# Side-chain changes in a minibinder against a Halomonas GFA family protein

The target is a GFA family protein from Halomonas.

Target sequence: MTRSTAISRCACGDVELEVTGSPILGAACHCDDCQAGSEQIERLDEAPPILDEAGGTAYLLYRKDRVRCPKGDEYLRDVKLKSTSPTSRIVASCCNTFMYLDFQRGHWLSMNRAQFVEHDWPVQVRIQTRFKPEGSTIPDDAPSYSAYPFKLIGKLVVARIAMLFHR

Starting binder sequence: QEIIIRPRGGKYNFAEQARRLSRRSPAERLAAFERAIELYKEMKKNGGKVDDDDFHEFMEAVNAFLDTP

Predicted starting complex, target first:
Amino acid sequence: MTRSTAISRCACGDVELEVTGSPILGAACHCDDCQAGSEQIERLDEAPPILDEAGGTAYLLYRKDRVRCPKGDEYLRDVKLKSTSPTSRIVASCCNTFMYLDFQRGHWLSMNRAQFVEHDWPVQVRIQTRFKPEGSTIPDDAPSYSAYPFKLIGKLVVARIAMLFHR
Amino acid sequence: QEIIIRPRGGKYNFAEQARRLSRRSPAERLAAFERAIELYKEMKKNGGKVDDDDFHEFMEAVNAFLDTP
């Protein structure tokens, strides 16, 4: 079975990530940590914008066994809100482009949707919207949830089980 | 607010990180299952309104239970 491939590329083109197959899910997260982490990265010199007007960051979630870094892995840097955080925010230091979240003990990467060369896969859910900035309007492009919807949890668990069978 | 930026160490293999080559005993896997159930019940009780750390702890427990040689 031949799976499709797609490329995520940093702003200057020196880092490329390659994914195969479909993402687990397209999701935008509005939580406090995503807002704070994205704001801090946006303050890096010439960093591309990350947050939308409602404090959301759009991701495509990919199984880690579907992701490679064929170009520029030497530019990738770990950015953490705290030294003890279980999640690393990964930046391409050549241009300060936010590339993905790495939950180190998890089985997926939350990859910055904006950096895919062709991003036909939509944001399918918006989560943790209870943290949105006061006065902002959540985009009306996907179902919104104030919390973690169990559908998302279920898709992540199914993906982990699929990895056991190399599917 | 403090940002910690550091270089990544060594060559990165996403698939190996996800698998975390099984080093867990049956007792450790059972403990992970019990923890996952406990966290699931908490999330269900709260309508999924948990912080990111609790969500990640739940998914870590699920992965630890499913981690096999």
């Amino acid at each position: 079975m031949t799976r499709s491939t797609a490329i995520s590329r940093c702003a200057c083109g020196d880092v490329e990530l390659e994914v195969t197959g479909s993402p687990i899910l397209g999701a935008a997260c509005h939580c406090d940590d995503c807002q704070a982490g994205s704001e801090q990265i946006e303050r890096l010199d010439e960093a591309p914008p990350i947050l939308d007007e409602a404090g959301g960051t759009a991701y495509l979630l990919y199984r880690k066994d579907r992701v490679r870094c064929p170009k520029g892995d030497e530019y990738l840097r770990d950015v953490k809100l705290k030294s003890t955080s279980p999640t690393s925010r990964i930046v391409a230091s050549c241009c300060n482009t936010f590339m993905y979240l790495d939950f180190q003990r998890g089985h997926w990467l939350s990859m910055n949707r904006a950096q895919f060369v062709e991003h036909d896969w939509p944001v399918q859910v918006r989560i943790q919207t209870r943290f949105k900035p006061e006065g902002s309007t959540i985009p009306d492009d996907a179902p919104s949830y104030s919390a973690y919807p169990f559908k998302l949890i279920g898709k992540l668990v199914v993906a982990r089980i699929a990895m056991l069978f190399h599917r | 607010q403090e940002i910690i930026i550091r270089p990544r160490g060594g060559k990165y293999n996403f698939a190996e990180q996800a698998r975390r080559l099984s080093r867990r005993s049956p007792a450790e896997r059972l403990a992970a299952f019990e923890r996952a159930i406990e966290l699931y019940k908490e999330m269900k009780k709260n309508g999924g309104k948990v912080d990111d750390d609790d969500f990640h702890e739940f998914m870590e427990a699920v992965n630890a239970f499913l981690d096999t040689p």

All structures and effects described here are computed from a structural model and remain unverified by experiment.

## Step 1: Lys49Tyr and His56Tyr

Lys49Tyr and His56Tyr in the binder are expected to leave affinity about the same. Like the lysine, Tyr49 lies against target Arg130 and Ala147, and it adds a hydrogen bond to Arg130. Tyr56, in helix 3, keeps target Phe103 and reaches Pro86 and Thr87. Hydrogen bonds lost at binder Val50 and Asn63 may offset these gains. The starting design remains the baseline.

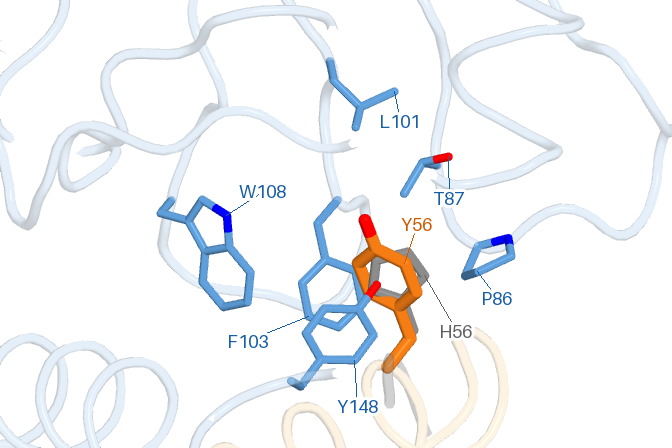
His56Tyr near target Pro86, Thr87 and Phe103, with the old side chain gray, the new one orange and target residues blue. Only one of the repeated predictions is pictured each time, with dashes for its possible hydrogen bonds; only those that persist from model to model count as bonds in the text.

## Step 2: Gly48Ala and Phe58Leu

Carrying Gly48Ala and Phe58Leu, the binder is severely impaired in predicted binding and has no reliable placement on the target. In the baseline, loop residue Gly48 pairs its backbone with target Tyr148, while Phe58 in helix 3 touches target Ile153. Alanine may strain a conformation that glycine allows, or leucine may provide too little surface. Neither is kept.

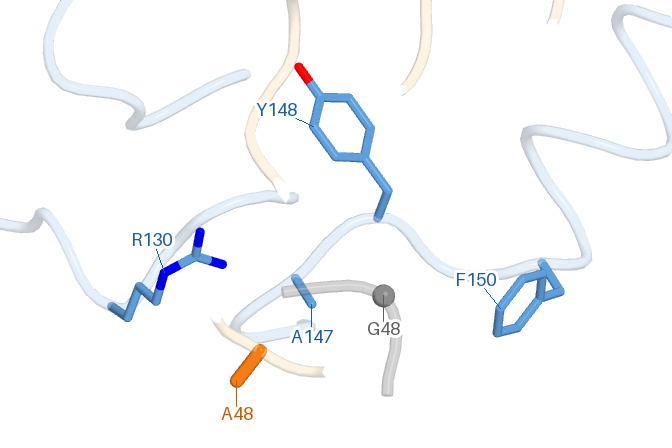
Gly48Ala, laid onto the earlier pose, near target Ala147 and Tyr148.

## Step 3: Asp52Ile, Phe55Leu and Glu60Phe

When Asp52Ile, Phe55Leu and Glu60Phe enter helix 3, predicted affinity falls sharply. The binder shifts, and Leu55 retains target Tyr148 but loses Trp108, Leu152, Ile153 and Leu156, a hydrophobic patch that probably needs a larger side chain. Ile52 gives up the hydrogen bond to target Tyr148, and Phe60 the salt bridge to target Arg105. The baseline stands.

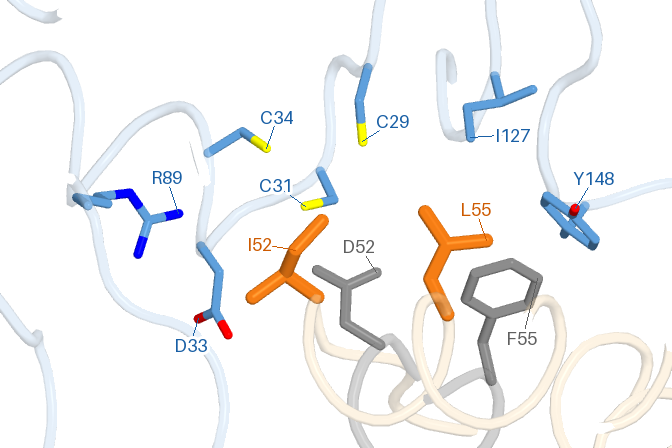
Asp52Ile and Phe55Leu near target Cys31, Asp33, Ile127 and Tyr148.

## Step 4: Ile5Asp, Gln17Arg and Lys49Tyr

Ile5Asp, Gln17Arg and Lys49Tyr are expected to raise affinity. In an altered pose, Arg17 in helix 1 trades contacts with target Lys64 and Gln104 for a salt bridge to Asp102, and Tyr49 again hydrogen-bonds to target Arg130. Asp5 leaves target Arg77 and Val79, and neighboring N-terminal contacts loosen. The charge pairing may help, although no change is isolated. All three enter the baseline.

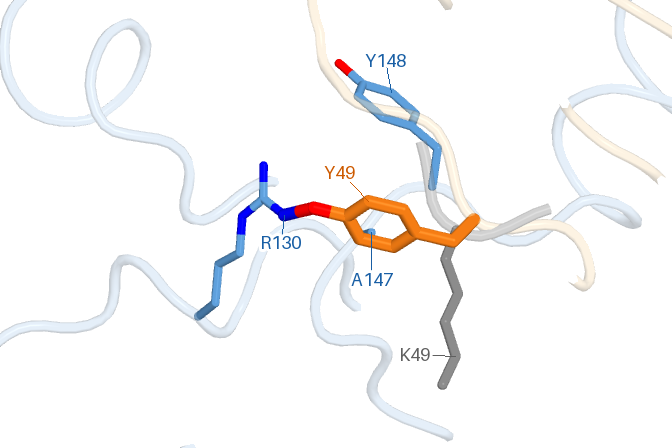
Lys49Tyr near target Arg130 and Ala147, with the old binder laid onto the new pose.

## Step 5: Phe14Tyr and Phe55Pro

With Phe14Tyr and Phe55Pro, the binder is greatly weakened in predicted binding. Phe14, in helix 1, sits among target Lys64, Val67, Arg68, Tyr100 and Leu109. As the binder moves, Tyr14 keeps Lys64 but otherwise turns to His107, Arg160 and Met163. Pro55 touches only target Tyr148 and, lacking a backbone amide hydrogen, may disrupt helix 3. Both are discarded.

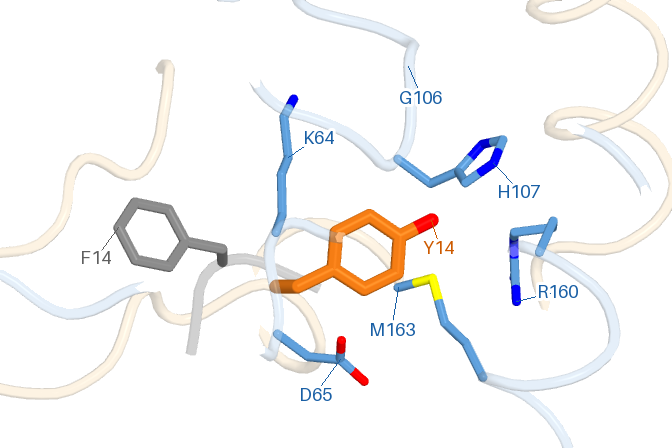
Phe14Tyr near target Lys64, His107 and Arg160, with the old binder laid onto the new pose.

## Step 6: Phe14Asp, Arg17Tyr and Asp52Ser

When the binder takes Phe14Asp, Arg17Tyr and Asp52Ser, computed affinity falls. The pose changes, and Asp14 makes no stable contact, plausibly because a small charged group cannot replace a packed ring. Tyr17 forfeits the salt bridge to target Asp102, and Ser52 only grazes target Gln128 and Tyr148, to which the aspartate hydrogen-bonds. None is retained.

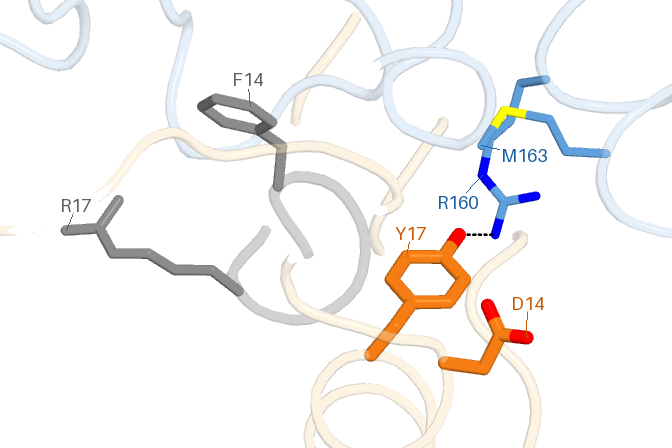
Phe14Asp and Arg17Tyr near target Arg160 and Met163, with the old binder laid onto the new pose.

## Step 7: Arg19Met, Leu21Phe and Met59Gly

Arg19Met, Leu21Phe and Met59Gly are expected to lower affinity drastically, and the model cannot place this variant with confidence. In the baseline's helix 1, Arg19 hardly reaches the target, while Leu21 meets target Gln104 and Arg105. Met59 covers target Phe103, Trp108, Leu156 and Val157. Glycine removes that cover and favors helices poorly, making it the likeliest cause. The baseline is unchanged.

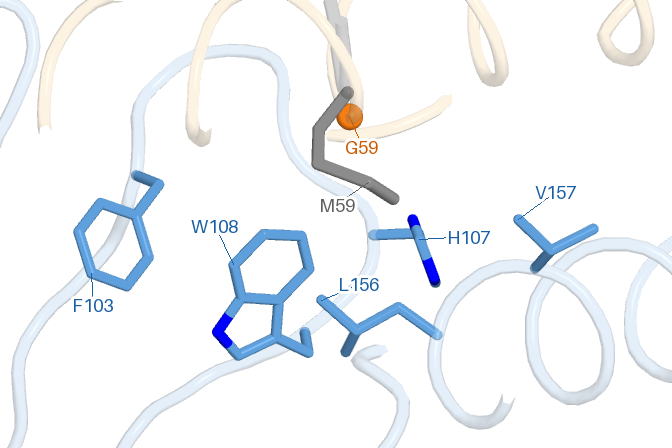
Met59Gly near target Phe103, Trp108, Leu156 and Val157.

## Step 8: Gly10Val and Met43Gln

Carrying Gly10Val and Met43Gln, the binder is impaired in modelled binding. Loop position 10 has no lasting target contact with either residue, although valine may restrict the backbone. In helix 2, Met43 rests on target Phe150, which the more polar glutamine only brushes in a shifted pose. Both changes are dropped.

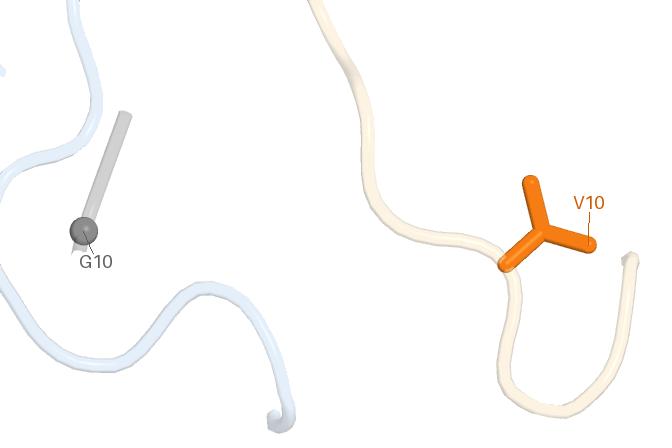
Gly10Val, with the old binder laid onto the new pose and no target residue close enough to draw.

## Step 9: Gln1Lys, Ile4Val and Ala18Tyr

Introducing Gln1Lys, Ile4Val and Ala18Tyr lowers predicted affinity. Lys1 loses the glutamine's contact with target Arg77, and position 4 remains marginal. Tyr18 extends from helix 1 across target Lys64, Arg105, Gly106 and His107 and hydrogen-bonds to Arg160, whereas alanine scarcely meets the surface. The contacts do not readily explain the decline, and the baseline stays.

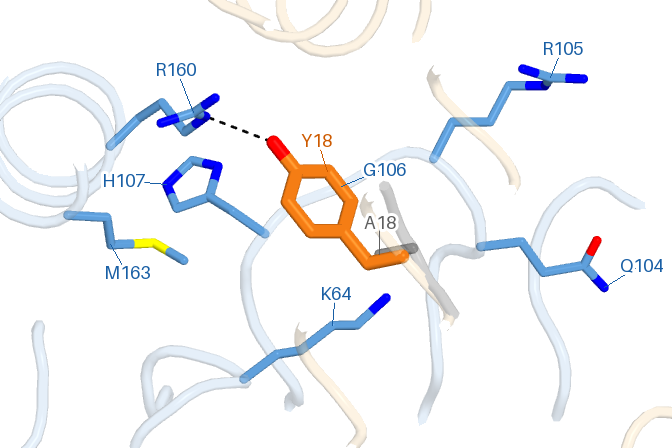
Ala18Tyr near target Lys64, His107 and Arg160.

## Step 10: Tyr49Ala, Phe55Leu and His56Ser

Tyr49Ala, Phe55Leu and His56Ser are expected to reduce affinity greatly, leaving no dependable pose. Each removes a ring from the interface: Tyr49 from target Arg130 and Ala147, Phe55 from the patch around target Trp108, and His56 from target Phe103. Leu55 also appears in step 3, which casts suspicion on it without isolating it. All are set aside.

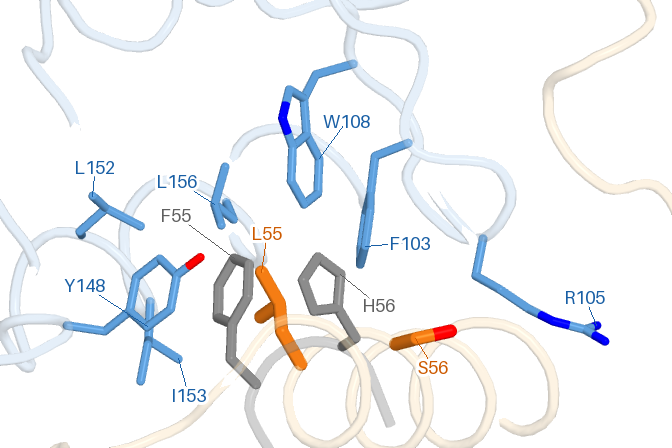
Phe55Leu and His56Ser near target Phe103, Trp108 and Tyr148.

## Step 11: Arg6Pro and Met59Phe

Carrying Arg6Pro and Met59Phe, the binder is improved in predicted binding. Phe59 keeps the methionine's partners, target Phe103, Trp108, Leu156 and Val157, and adds His107 and Ile153, suggesting that a ring fills this largely nonpolar site better. Pro6 meets target Leu76 instead of Asp73 and may stiffen the N-terminal loop. Binder Asn63 regains a hydrogen bond to the target's Arg105 backbone, while Tyr49 loses target Arg130. The pair joins the baseline.

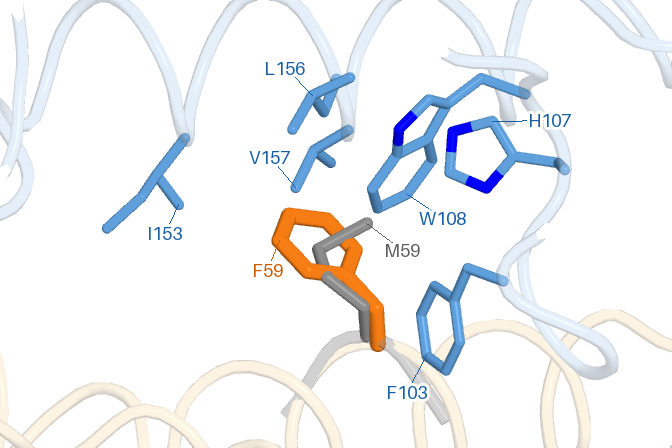
Met59Phe near target Phe103, His107, Trp108 and Ile153.

## Step 12: Ile4Glu, Leu21Ile and Lys44Ile

When Ile4Glu, Leu21Ile and Lys44Ile are added, computed affinity drops. Ile21 preserves contact with target Gln104 and Arg105, and Ile44 in helix 2 still touches target Phe150. Glu4 leaves target Asp78, perhaps through charge repulsion. The branched isoleucines may also suit their helices less well. The baseline is retained.

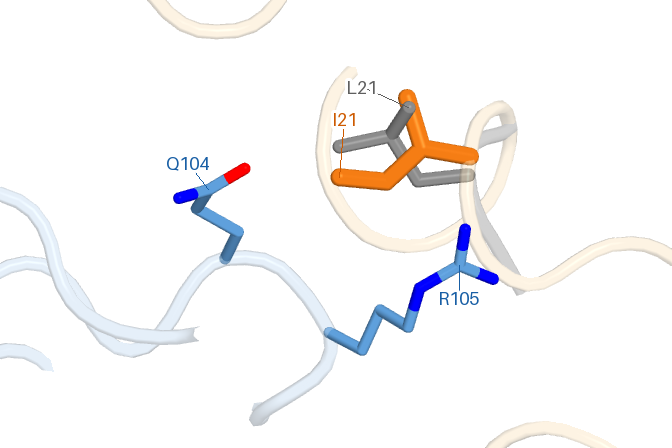
Leu21Ile beside target Gln104 and Arg105.

## Step 13: Asp52Asn and Phe55Trp

Asp52Asn and Phe55Trp are expected to leave affinity essentially intact. Asn52 replaces an unfavorable proximity to target Asp33 with a hydrogen bond, keeping the bond to Tyr148 but losing that to Gln128. Trp55 holds most of the hydrophobic patch, although not target Trp108, and binder Phe59 loses target His107 and Val157. Gains and losses appear to balance, and neither change is adopted.

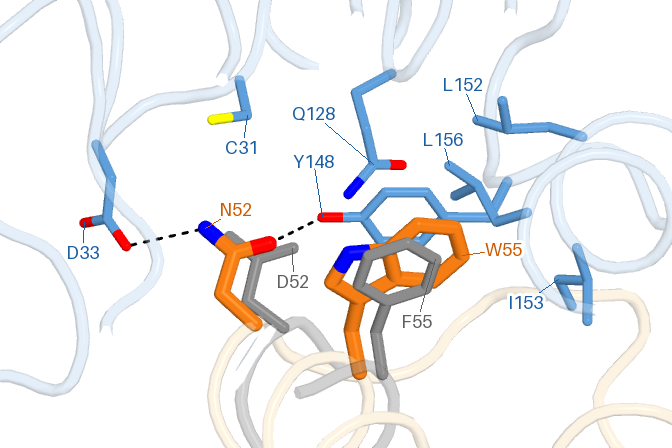
Phe55Trp and Asp52Asn near target Asp33, Tyr148 and Leu156.

## Step 14: Ala18His, His56Trp and Glu60Asp

With Ala18His, His56Trp and Glu60Asp, the binder is severely impaired in modelled binding. His18 contacts target Gly106 instead of Lys64, Trp56 reaches target Trp108 as well as Phe103, and Asp60 forms a salt bridge with target Arg105. However, binder positions 59 and 60 both lose target Phe103, and Leu21 loses its backbone hydrogen bond. The bulkier residues may displace their neighbors. None is carried forward.

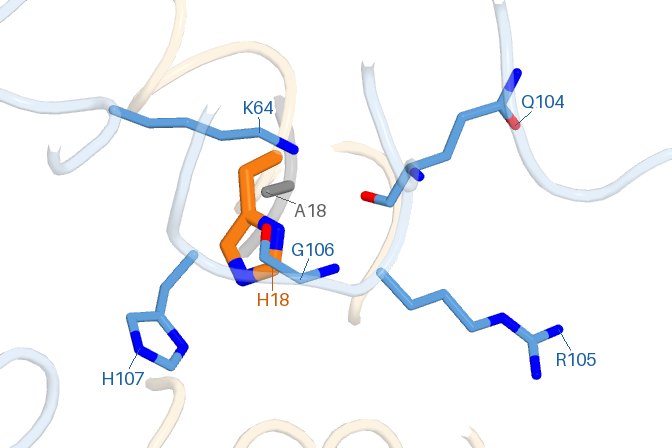
Ala18His near target Lys64 and Gly106.

## Step 15: Phe59Met and Asn63Asp

When Phe59Met and Asn63Asp enter helix 3, predicted affinity falls. Methionine gives up target His107, Ile153 and Val157, consistent with a benefit from the ring in step 11. Asp63 still hydrogen-bonds to target His107 but no longer to Arg160 or the Arg105 backbone, whose carbonyl needs a donor that aspartate lacks. The baseline keeps Phe59 and Asn63.

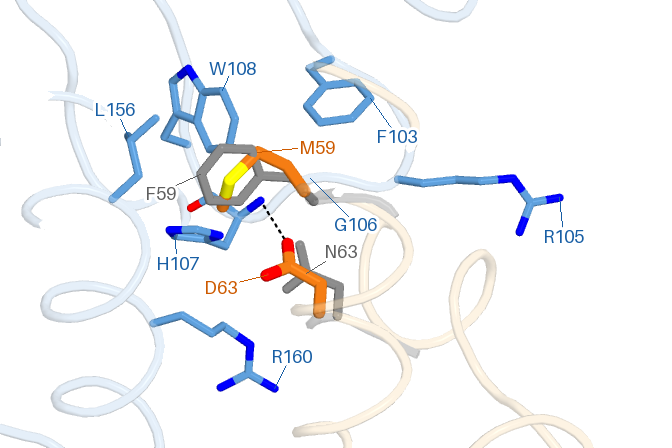
Phe59Met and Asn63Asp near target His107, Trp108 and Arg160.

## Step 16: Gly9Tyr, Phe58Tyr and Pro69Thr

Gly9Tyr, Phe58Tyr and Pro69Thr are expected to lower affinity. Loop residue Tyr9 only skims target Asp73, Tyr100 and Asp102, Tyr58 keeps target Val157, and the C-terminal residue stays unengaged. Binder Asp67 gains a salt bridge to target Arg160, while Asn63 loses its bond to target Arg105. These exchanges offer no clear explanation, and the baseline stands.

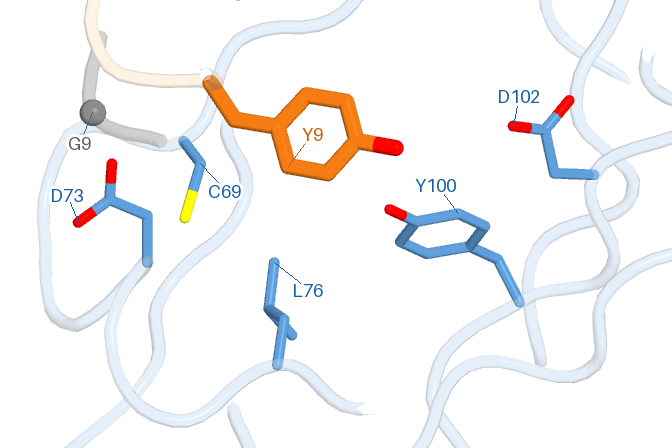
Gly9Tyr near target Asp73, Tyr100 and Asp102, with the old binder laid onto the new pose.

## Step 17: Glu2Asp, Ile3Asp and Phe58Ile

Carrying Glu2Asp, Ile3Asp and Phe58Ile, the binder is weaker in predicted binding. The aspartates lose faint contacts with target Asp78, Val79 and Lys80, and Ile58 no longer reaches target Val157. Shortening residue 58 may matter, although the variant with Tyr58 declines even with that contact intact. The changes are not kept.

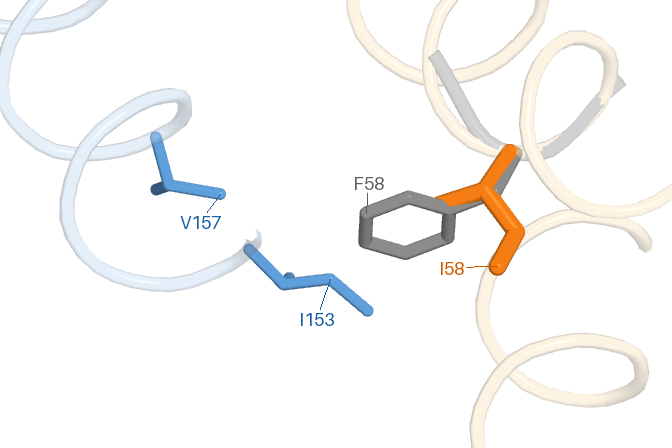
Phe58Ile near target Ile153 and Val157.

## Step 18: Gln1His, Phe14Trp and Glu60Arg

When the binder receives Gln1His, Phe14Trp and Glu60Arg, computed affinity falls. Position 1 stays off the target. Trp14, much like Tyr14, leaves target Val67, Arg68, Tyr100 and Leu109 for His107, Arg160 and Met163, suggesting that the original site fits phenylalanine closely. Arg60 loses target Phe103 and places a positive charge beside Arg105. The baseline is unchanged.

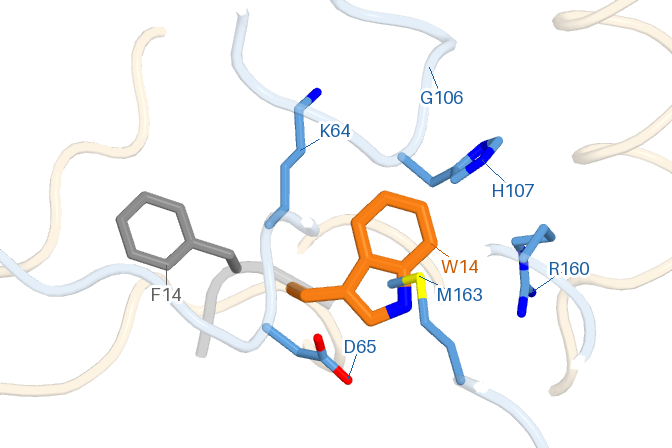
Phe14Trp near target Lys64, His107 and Met163, with the old binder laid onto the new pose.

## The final design

The best design is the baseline from step 11, carrying Ile5Asp, Arg6Pro, Gln17Arg, Lys49Tyr and Met59Phe. Its predicted binding is far better than that of the starting design, and its interface is modelled with confidence.

Final binder sequence: QEIIDPPRGGKYNFAERARRLSRRSPAERLAAFERAIELYKEMKKNGGYVDDDDFHEFFEAVNAFLDTP

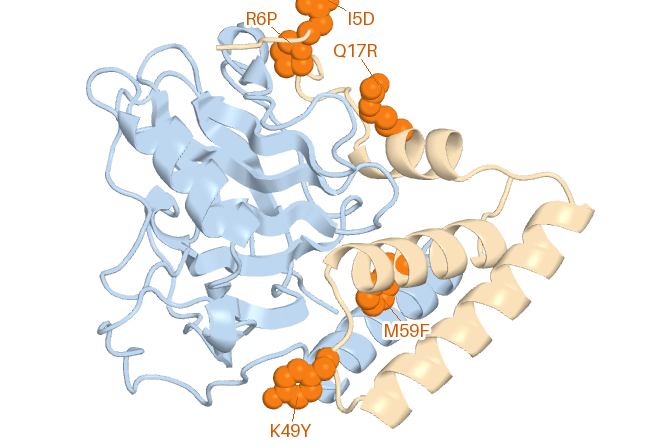
The final complex, with the target pale blue, the binder pale orange and the changed side chains as orange spheres.

## What the target asks of a binder

Because every step combines changes, preferences at single positions are inferences. The predictions favor aromatic residues at binder positions 55 and 59, covering target Phe103, Trp108, Tyr148 and the helical face from Leu152 to Val157. Phenylalanine suits both, and tryptophan appears tolerated at 55. They also favor phenylalanine at 14, beside target Val67, Tyr100 and Leu109, and at 58, against target Val157.

Around this core, the model favors Gly48 for backbone pairing with target Tyr148, aspartate or asparagine at 52 to hydrogen-bond with the same residue, and Asn63 for target Arg105, His107 and Arg160. Histidine or tyrosine fits at 56, against target Phe103. Tyr49, Arg17 and Pro6 accompany predicted gains, although Arg17's salt bridge is not among the final contacts.

The predictions disfavor small or helix-breaking residues at 55 and 59, bulk at 18, and replacement of the loop glycines, Phe14 or Glu60. Additional contacts do not by themselves improve predicted affinity, particularly when the aromatic core loses its own.